# Fitting a nanobody to a thioredoxin-like fold

The starting design is a 115-residue nanobody with no reliably modelled position on its target, a thioredoxin-like fold domain-containing protein from Bacteroidota. All structures and binding outcomes here are computed predictions, not measurements.

Target sequence: MEILALSSGCSVCRATAMLIEKVAAQLDPSIKVRMVEDIQEILQYGPRSLPAVVIDGKLCQLPKANVENVRAMIEAHRAQ

Starting nanobody: QVQLVESGGGLVQAGGSLRLSCAASGFDFSGAIAAWYRQAPGKEREWVAAIGSSGSDIKYADSVKGRFTISRDNAKNTVYLQMNSLKPEDTAVYYCYVLRSEIYWGQGTQVTVSA

Folding the sequences together gives this model.
């Protein structure tokens, strides 16, 4: 599993990426997390807001960036 | 109320130049990614250029590299597109795009390049 944190480079985007890294490490150390700041790559995924999350090439919903929502997002992807 | 207002379009001969402006209001522009898209009649809207929130991460579509320059003035909440060496194939409606808490689109400004 690879998680991409799409980021404009602002403080909110960086905080969200750090939260995702922390929660992913607690769930499964094999999960790879990468922050994506390259604009062309971000626009290629077509997010409707930033920060945004991509798991294994698919845009995912993260309504409010907190531990519970990040965990639920990762677990919902695994159940697919 | 959030608004994006484009200006600076018009008719120009091939080889000419135009400068487009996109003035943003009603939100914090400083954290946003901004871009220009264009749509020619009967074609899909295509990406032209994008600029990061700080103004330092800049990308162009291959078709406009070396001819177009995107810039931003965060104090004026404005994004610019300097278009040089214009070609007839650059004829399109040009749209400002801003990605922040949601996507905002401008109304579009017509650019027509005559041979």
């Amino acid at each position: 599993m690879e998680i991409l944190a799409l980021s404009s480079g602002c403080s909110v985007c960086r905080a969200t990426a750090m939260l995702i890294e922390k929660v992913a490490a607690q769930l499964d150390p094999s999960i790879k997390v990468r922050m994506v700041e390259d604009i062309q790559e971000i626009l290629q995924y077509g997010p409707r807001s930033l920060p945004a999350v991509v798991i294994d090439g698919k845009l995912c919903q993260l309504p409010k960036a907190n531990v519970e929502n990040v965990r639920a997002m990762i677990e919902a992807h695994r159940a697919q | 109320q959030v608004q994006l207002v484009e200006s600076g379009g018009g008719l120009v001969q091939a080889g000419g130049s135009l400068r487009l402006s996109c003035a943003a209001s009603g939100f914090d522009f400083s954290g946003a990614i901004a871009a220009w898209y264009r749509q020619a009649p009967g074609k899909e809207r295509e990406w032209v250029a994008a600029i990061g929130s700080s103004g330092s991460d800049i990308k162009y579509a291959d078709s406009v590299k070396g001819r177009f320059t995107i810039s931003r003035d965060n104090a004026k909440n404005t994004v610019y597109l300097q278009m040089n060496s214009l070609k007839p194939e650059d004829t399109a409606v040009y749209y400002c795009y801003v990605l922040r808490s949601e996507i905002y689109w401008g109304q579009g400004t017509q650019v027509t390049v005559s041979a």

Residues are numbered sequentially along each chain, not by an antibody scheme. Every swap is made in the nanobody, and each variant is compared with the current lead, initially the starting design.

## 1. Position 57

Glutamine goes in place of CDR2's Asp57, whose contacts are uncertain. Predicted binding is about the same, so the starting design stays. Gln57 rests against target Ile39, apparently without enough benefit to matter.

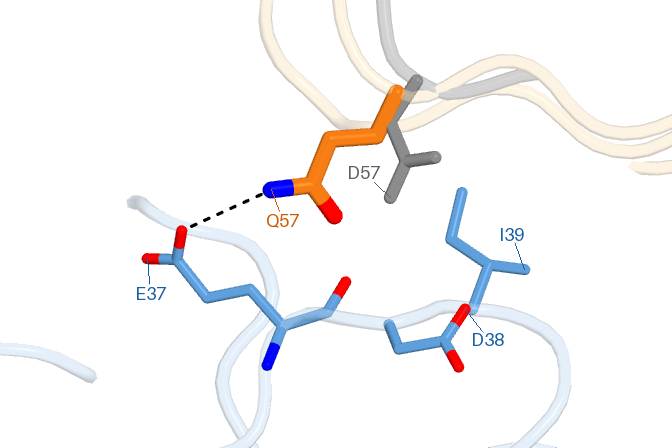
Glutamine in place of Asp57 near target Glu37, Asp38 and Ile39, with the old side chain gray, the new one orange and target residues blue. The close-ups each come from a single predicted structure, whose polar contacts are dashed; the discussion ignores those that don't recur across predictions.

## 2. Position 97

This variant has phenylalanine in place of Tyr97, a CDR3 residue with no established partner yet. Computed binding holds level, and the swap is dropped. Phe97 lies against target Leu43, and the tyrosine hydroxyl seems dispensable.

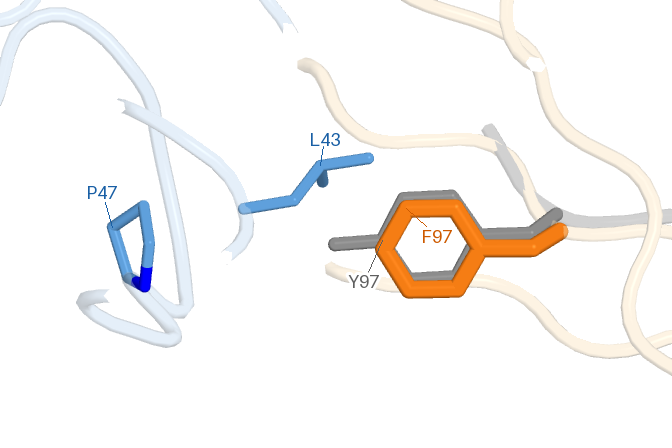
Phenylalanine in place of Tyr97, with target Leu43 and Pro47.

## 3. Positions 52 and 99

Glutamates go in place of Gly52 in CDR2 and Leu99 in CDR3, neither with known contacts. The variant underperforms in silico. Its placement remains uncertain, so contacts cannot explain the loss.

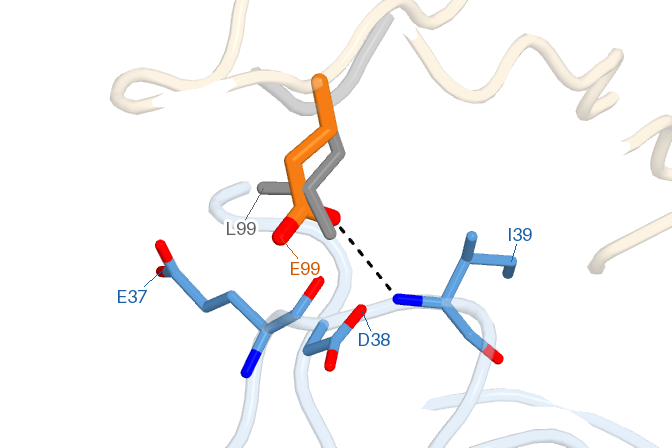
Glutamate in place of Leu99 near target Glu37, Asp38 and Ile39, with the old binder laid onto the new pose.

## 4. Positions 50 and 100

Tyrosine in place of CDR2's Ala50 accompanies leucine in place of CDR3's Arg100, both with undefined contacts. Predicted binding is weaker, and the starting design remains the lead. No dependable arrangement emerges to show which swap is responsible.

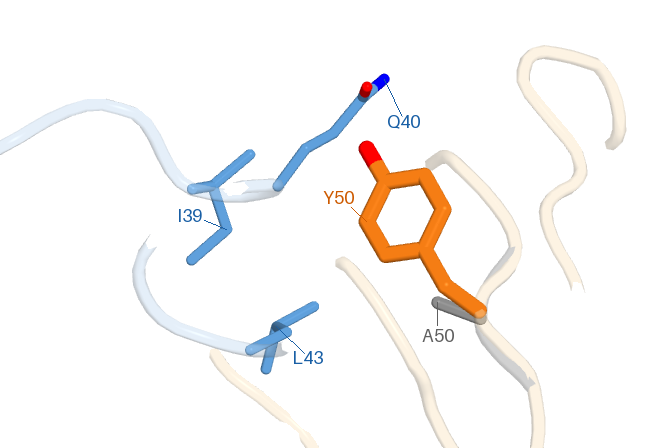
Tyrosine in place of Ala50 near target Ile39, Gln40 and Leu43, with the old binder laid onto the new pose.

## 5. Position 100

Glycine goes in place of Arg100, still without a defined partner. The predicted effect is positive, and this variant becomes the current lead. Gly100 forms a backbone-to-backbone hydrogen bond with target Leu50. Losing the long side chain and gaining flexibility may let CDR3 approach this target loop closely.

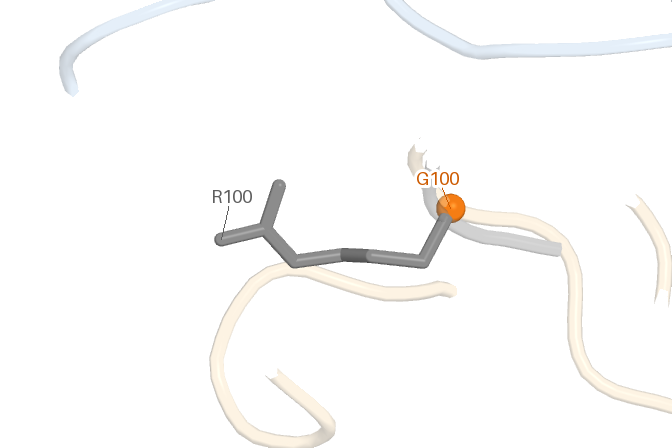
Glycine in place of Arg100, with no target residue near enough to draw.

## 6. Position 50

In the current lead, the nanobody's Ala50 sits against target Ile39. With tryptophan in its place, computed binding goes down. The complex loses its defined arrangement, plausibly because the large indole ring crowds a space suited to a methyl group.

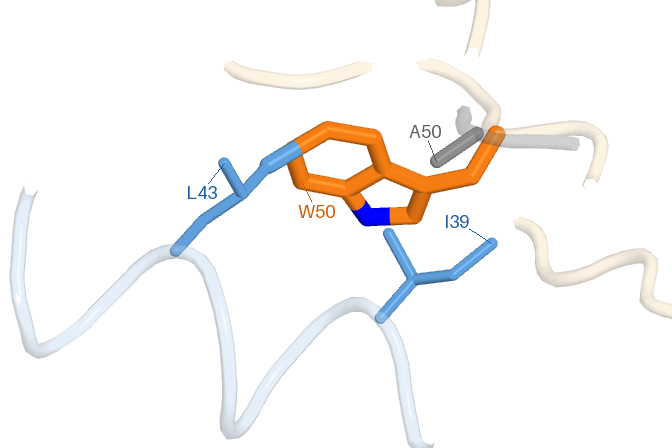
Tryptophan in place of Ala50, with target Ile39 and Leu43.

## 7. Positions 50 and 51

Valine goes in place of Ala50, which contacts target Ile39, and phenylalanine in place of Ile51, which only grazes it. The pair is expected to reduce affinity. The docking becomes uncertain; crowding could again be the cause, though either swap might be responsible.

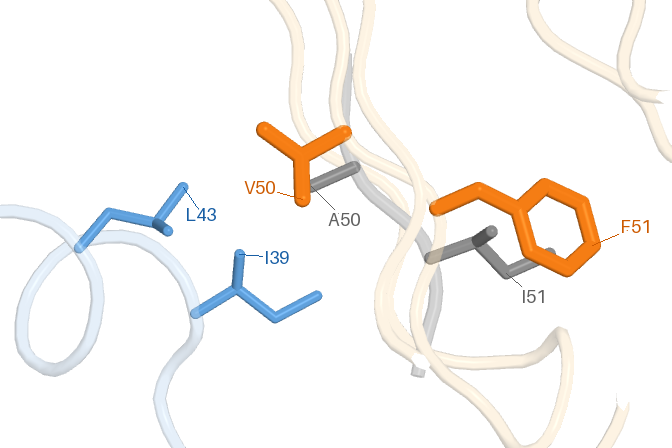
Valine and phenylalanine in place of Ala50 and Ile51, with target Ile39 and Leu43.

## 8. Positions 53 and 99

CDR2's Ser53 hydrogen-bonds to the backbone of target Ser8, while Leu99 nestles against target Pro47, Ser49 and Leu50. The variant puts threonine in place of Ser53 and glutamate in place of Leu99. Predicted binding is much weaker, and no reliable fit remains. Burying a carboxylate against proline and leucine is probably costly, but threonine may contribute.

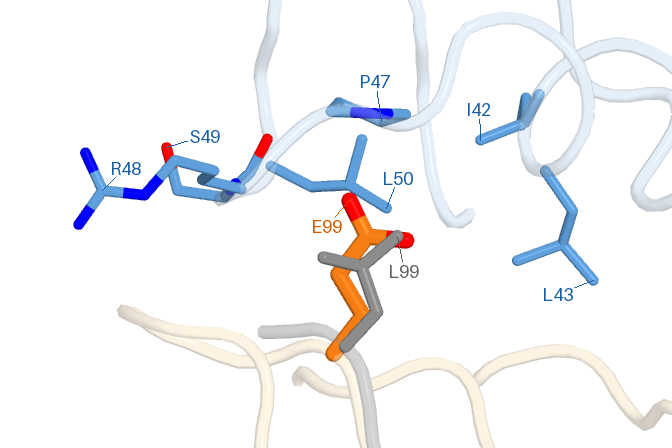
Glutamate in place of Leu99 near target Pro47, Ser49 and Leu50, with the variant laid onto the earlier design's pose.

## 9. Position 103

Lysine goes in place of CDR3's Ile103, which lies along target Arg48 and shares a backbone hydrogen bond with it. The predicted effect is neutral, and the lead is unchanged. Lys103 preserves both interactions, perhaps because a backbone bond can tolerate quite different side chains.

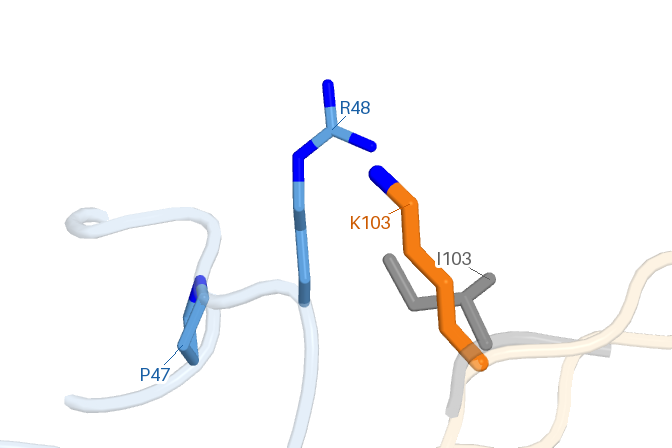
Lysine in place of Ile103, with target Pro47 and Arg48.

## 10. Positions 51 and 99

This variant combines histidine in place of Ile51, at the fringe of target Ile39, with tyrosine in place of Leu99, against target Pro47, Ser49 and Leu50. Computed binding goes down sharply. The nanobody has no settled position; tyrosine may be too bulky for leucine's niche, although its effect is not isolated.

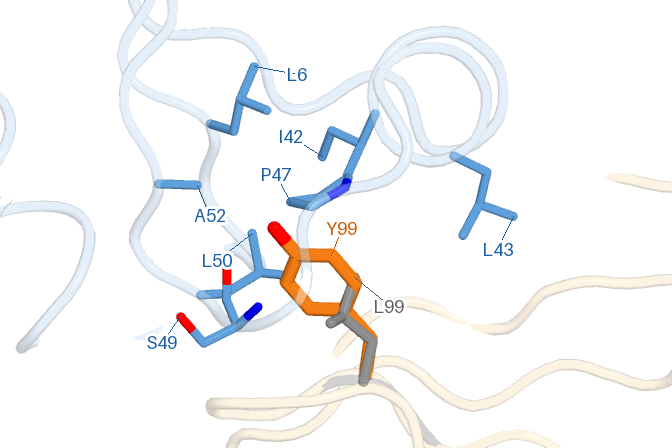
Tyrosine in place of Leu99 near target Pro47, Ser49 and Leu50, with the variant laid onto the earlier design's pose.

## 11. Position 99

Methionine alone goes in place of Leu99, facing the same target loop. The variant underperforms in silico, and its placement is uncertain. Methionine is hydrophobic but unbranched and more flexible, which suggests that leucine's shape matters as well as its nonpolar character.

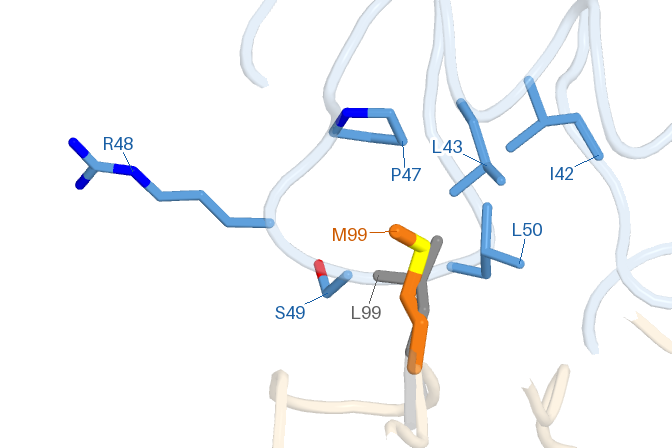
Methionine in place of Leu99, with target Ile42, Leu43 and the loop from Pro47 to Leu50.

## 12. Positions 99 and 100

Isoleucines go in place of Leu99, which leans on the target loop, and Gly100, whose backbone bonds to target Leu50. The predicted effect is strongly negative. No dependable complex forms in the model, possibly because adjacent side chains that branch near the backbone restrict how CDR3 bends.

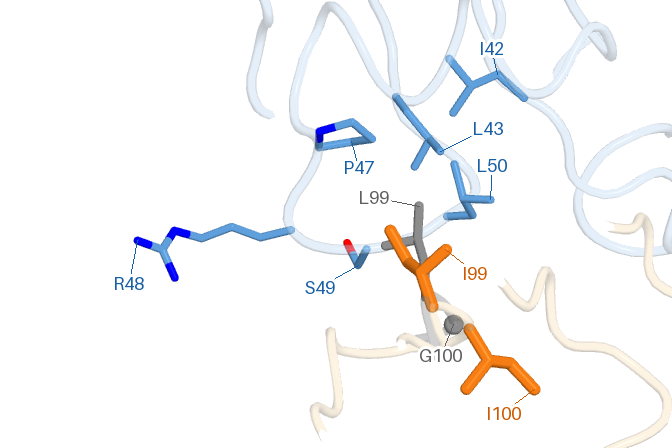
Isoleucines in place of Leu99 and Gly100, with target Ile42, Leu43 and the loop from Pro47 to Leu50.

## 13. Positions 100 and 101

Tyrosine goes in place of Gly100, the partner of target Leu50, and threonine in place of Ser101, which brushes target Arg48, Ser49 and Leu50. Predicted binding is weaker, with the docking unresolved. This fits a preference for glycine at position 100, though threonine's share is unknown.

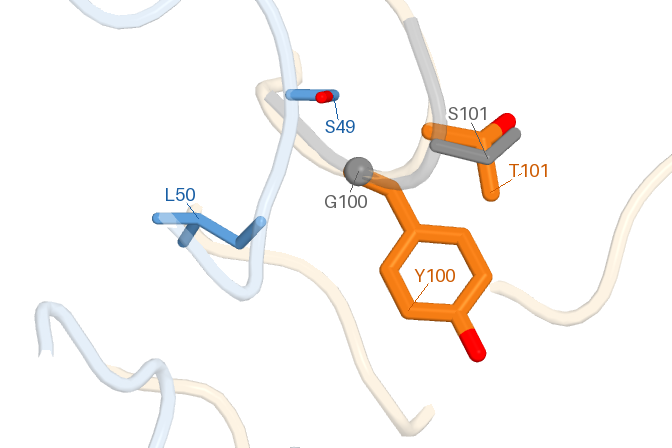
Tyrosine and threonine in place of Gly100 and Ser101, with target Ser49 and Leu50.

## 14. Position 97

Tyr97 rests on target Leu43 in the current lead. Aspartate in its place is expected to reduce affinity greatly. The interface becomes ill-defined, probably because a short, charged side chain is poorly solvated beside leucine.

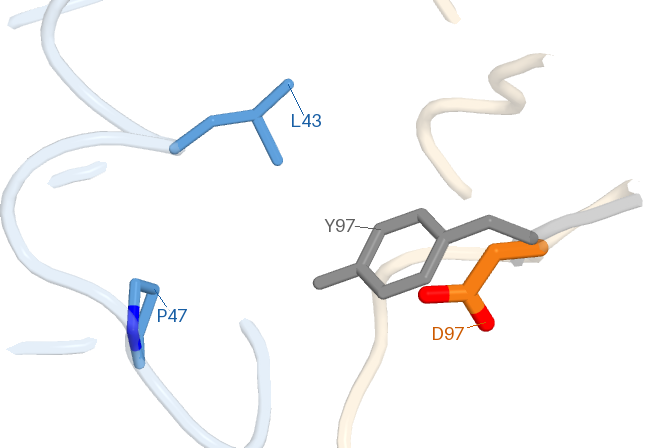
Aspartate in place of Tyr97 near target Leu43 and Pro47, with the variant laid onto the earlier design's pose.

## 15. Position 30

Glutamate goes in place of CDR1's Ser30, which has no persistent target contact. Computed binding is essentially unchanged, and the swap is not kept. Glu30 also stays clear of the target, which likely explains the indifference.

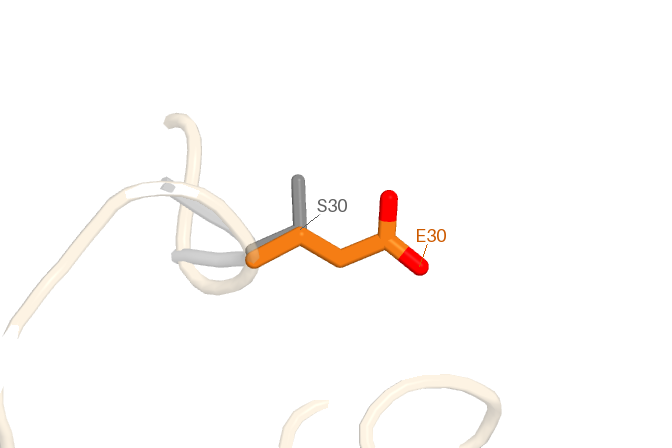
Glutamate in place of Ser30, with no target residue near enough to draw.

## 16. Position 97

Glutamine goes in place of Tyr97, the neighbor of target Leu43. The variant matches the current lead in silico without displacing it. Gln97 only skims Leu43, so a ring seems optional, and aspartate's penalty more likely reflects its charge or shorter reach.

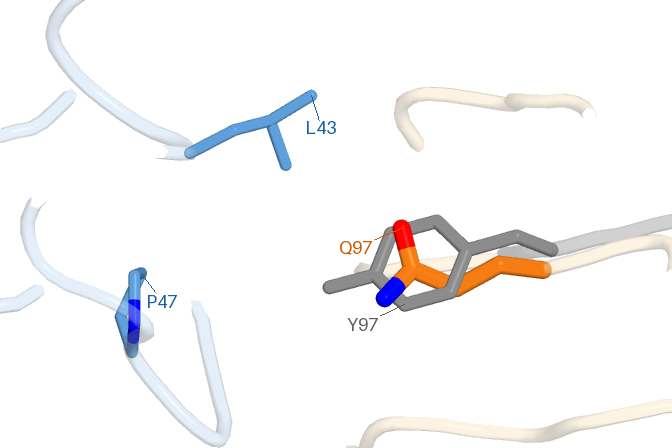
Glutamine in place of Tyr97, with target Leu43 and Pro47.

## 17. Positions 57 and 103

Glutamine in place of Asp57, which touches target Ile39, is paired with histidine in place of Ile103, which contacts and backbone-bonds to target Arg48. Predicted binding is much stronger, and both swaps enter the new lead.

Gln57 hydrogen-bonds to the backbone of target Glu37 and Ile39 and lies against Asp38 and Ile39. The nanobody's Lys59 also gains contact with Ile39, while His103 retains the interactions with Arg48. A longer, neutral amide plausibly suits this acidic stretch better than aspartate does. Yet Gln57 alone made little difference in the starting design, and His103 is never tested separately, so neither earns sole credit.

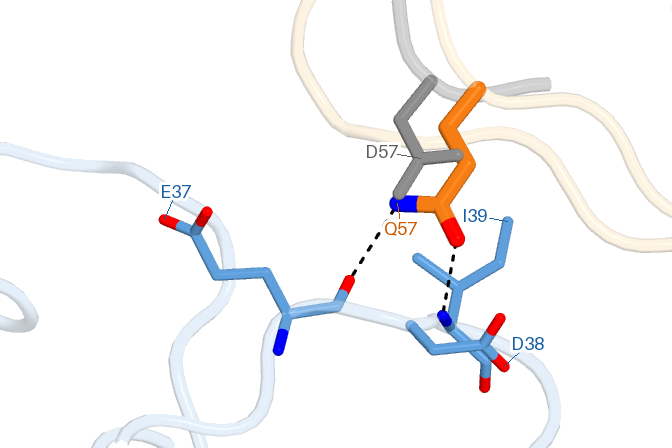
Glutamine in place of Asp57, with target Glu37, Asp38 and Ile39.

## 18. Position 52

Serine goes in place of the nanobody's Gly52, which makes only glancing contact with target Ile39. The swap is expected to enhance affinity and is kept. Ser52 now sits against Ile39, although Gln57 no longer rests on target Asp38. A small side chain probably fills a gap that glycine leaves open.

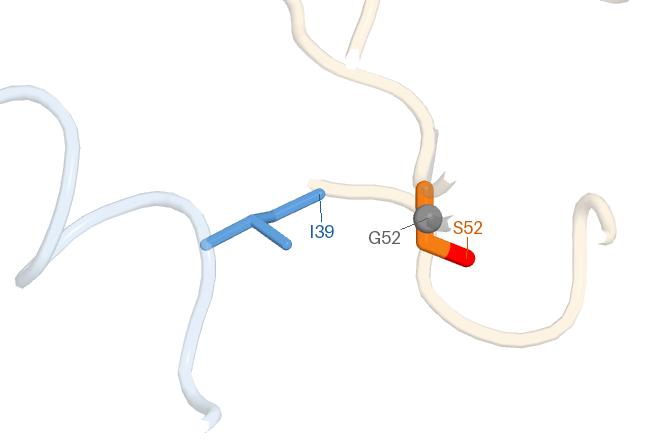
Serine in place of Gly52, with target Ile39.

## What this target wants from a binder

The best design overall carries Ser52, Gln57, Gly100 and His103. It far outperforms the starting design in silico, and its interface is modelled with confidence.

Final nanobody: QVQLVESGGGLVQAGGSLRLSCAASGFDFSGAIAAWYRQAPGKEREWVAAISSSGSQIKYADSVKGRFTISRDNAKNTVYLQMNSLKPEDTAVYYCYVLGSEHYWGQGTQVTVSA

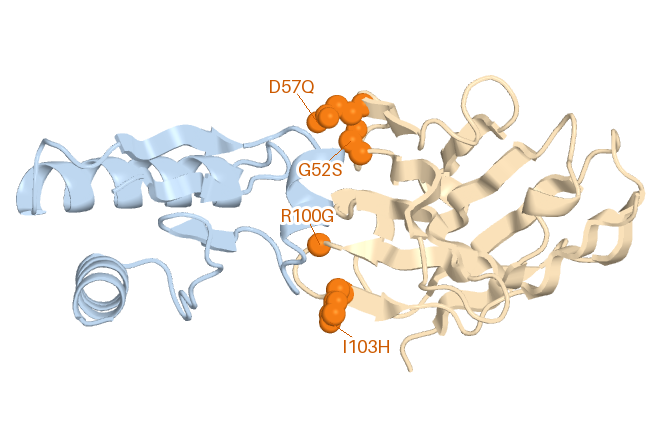
The final complex, with the target pale blue, the nanobody pale orange and side chains that differ from the start as orange spheres.

The predictions favor a close fit at two sites. The first is the target helix bearing Ile39, which the nanobody surrounds with Ile33, Ala50, Ser52, Gln57 and Lys59. Small side chains suit positions 50 and 52. Gln57 bonds to the target backbone, and Lys59 forms a salt bridge with target Asp38. Along the helix, the nanobody's Trp47 and Lys59 meet Gln40, its Ile33 meets Ile42, and its Tyr97 meets Leu43. Position 97 also tolerates the uncharged phenylalanine and glutamine in the designs tested.

The second site is the target loop from Pro47 to Leu50. Here the models favor leucine at nanobody position 99 for its shape, and glycine at 100 for a backbone bond to Leu50. His103 adds a backbone bond to Arg48, as isoleucine and lysine also can.

The predictions argue against bulk at position 50, aspartate at 97, and replacing Leu99 or Gly100, although much of the evidence at those last two positions comes from paired swaps.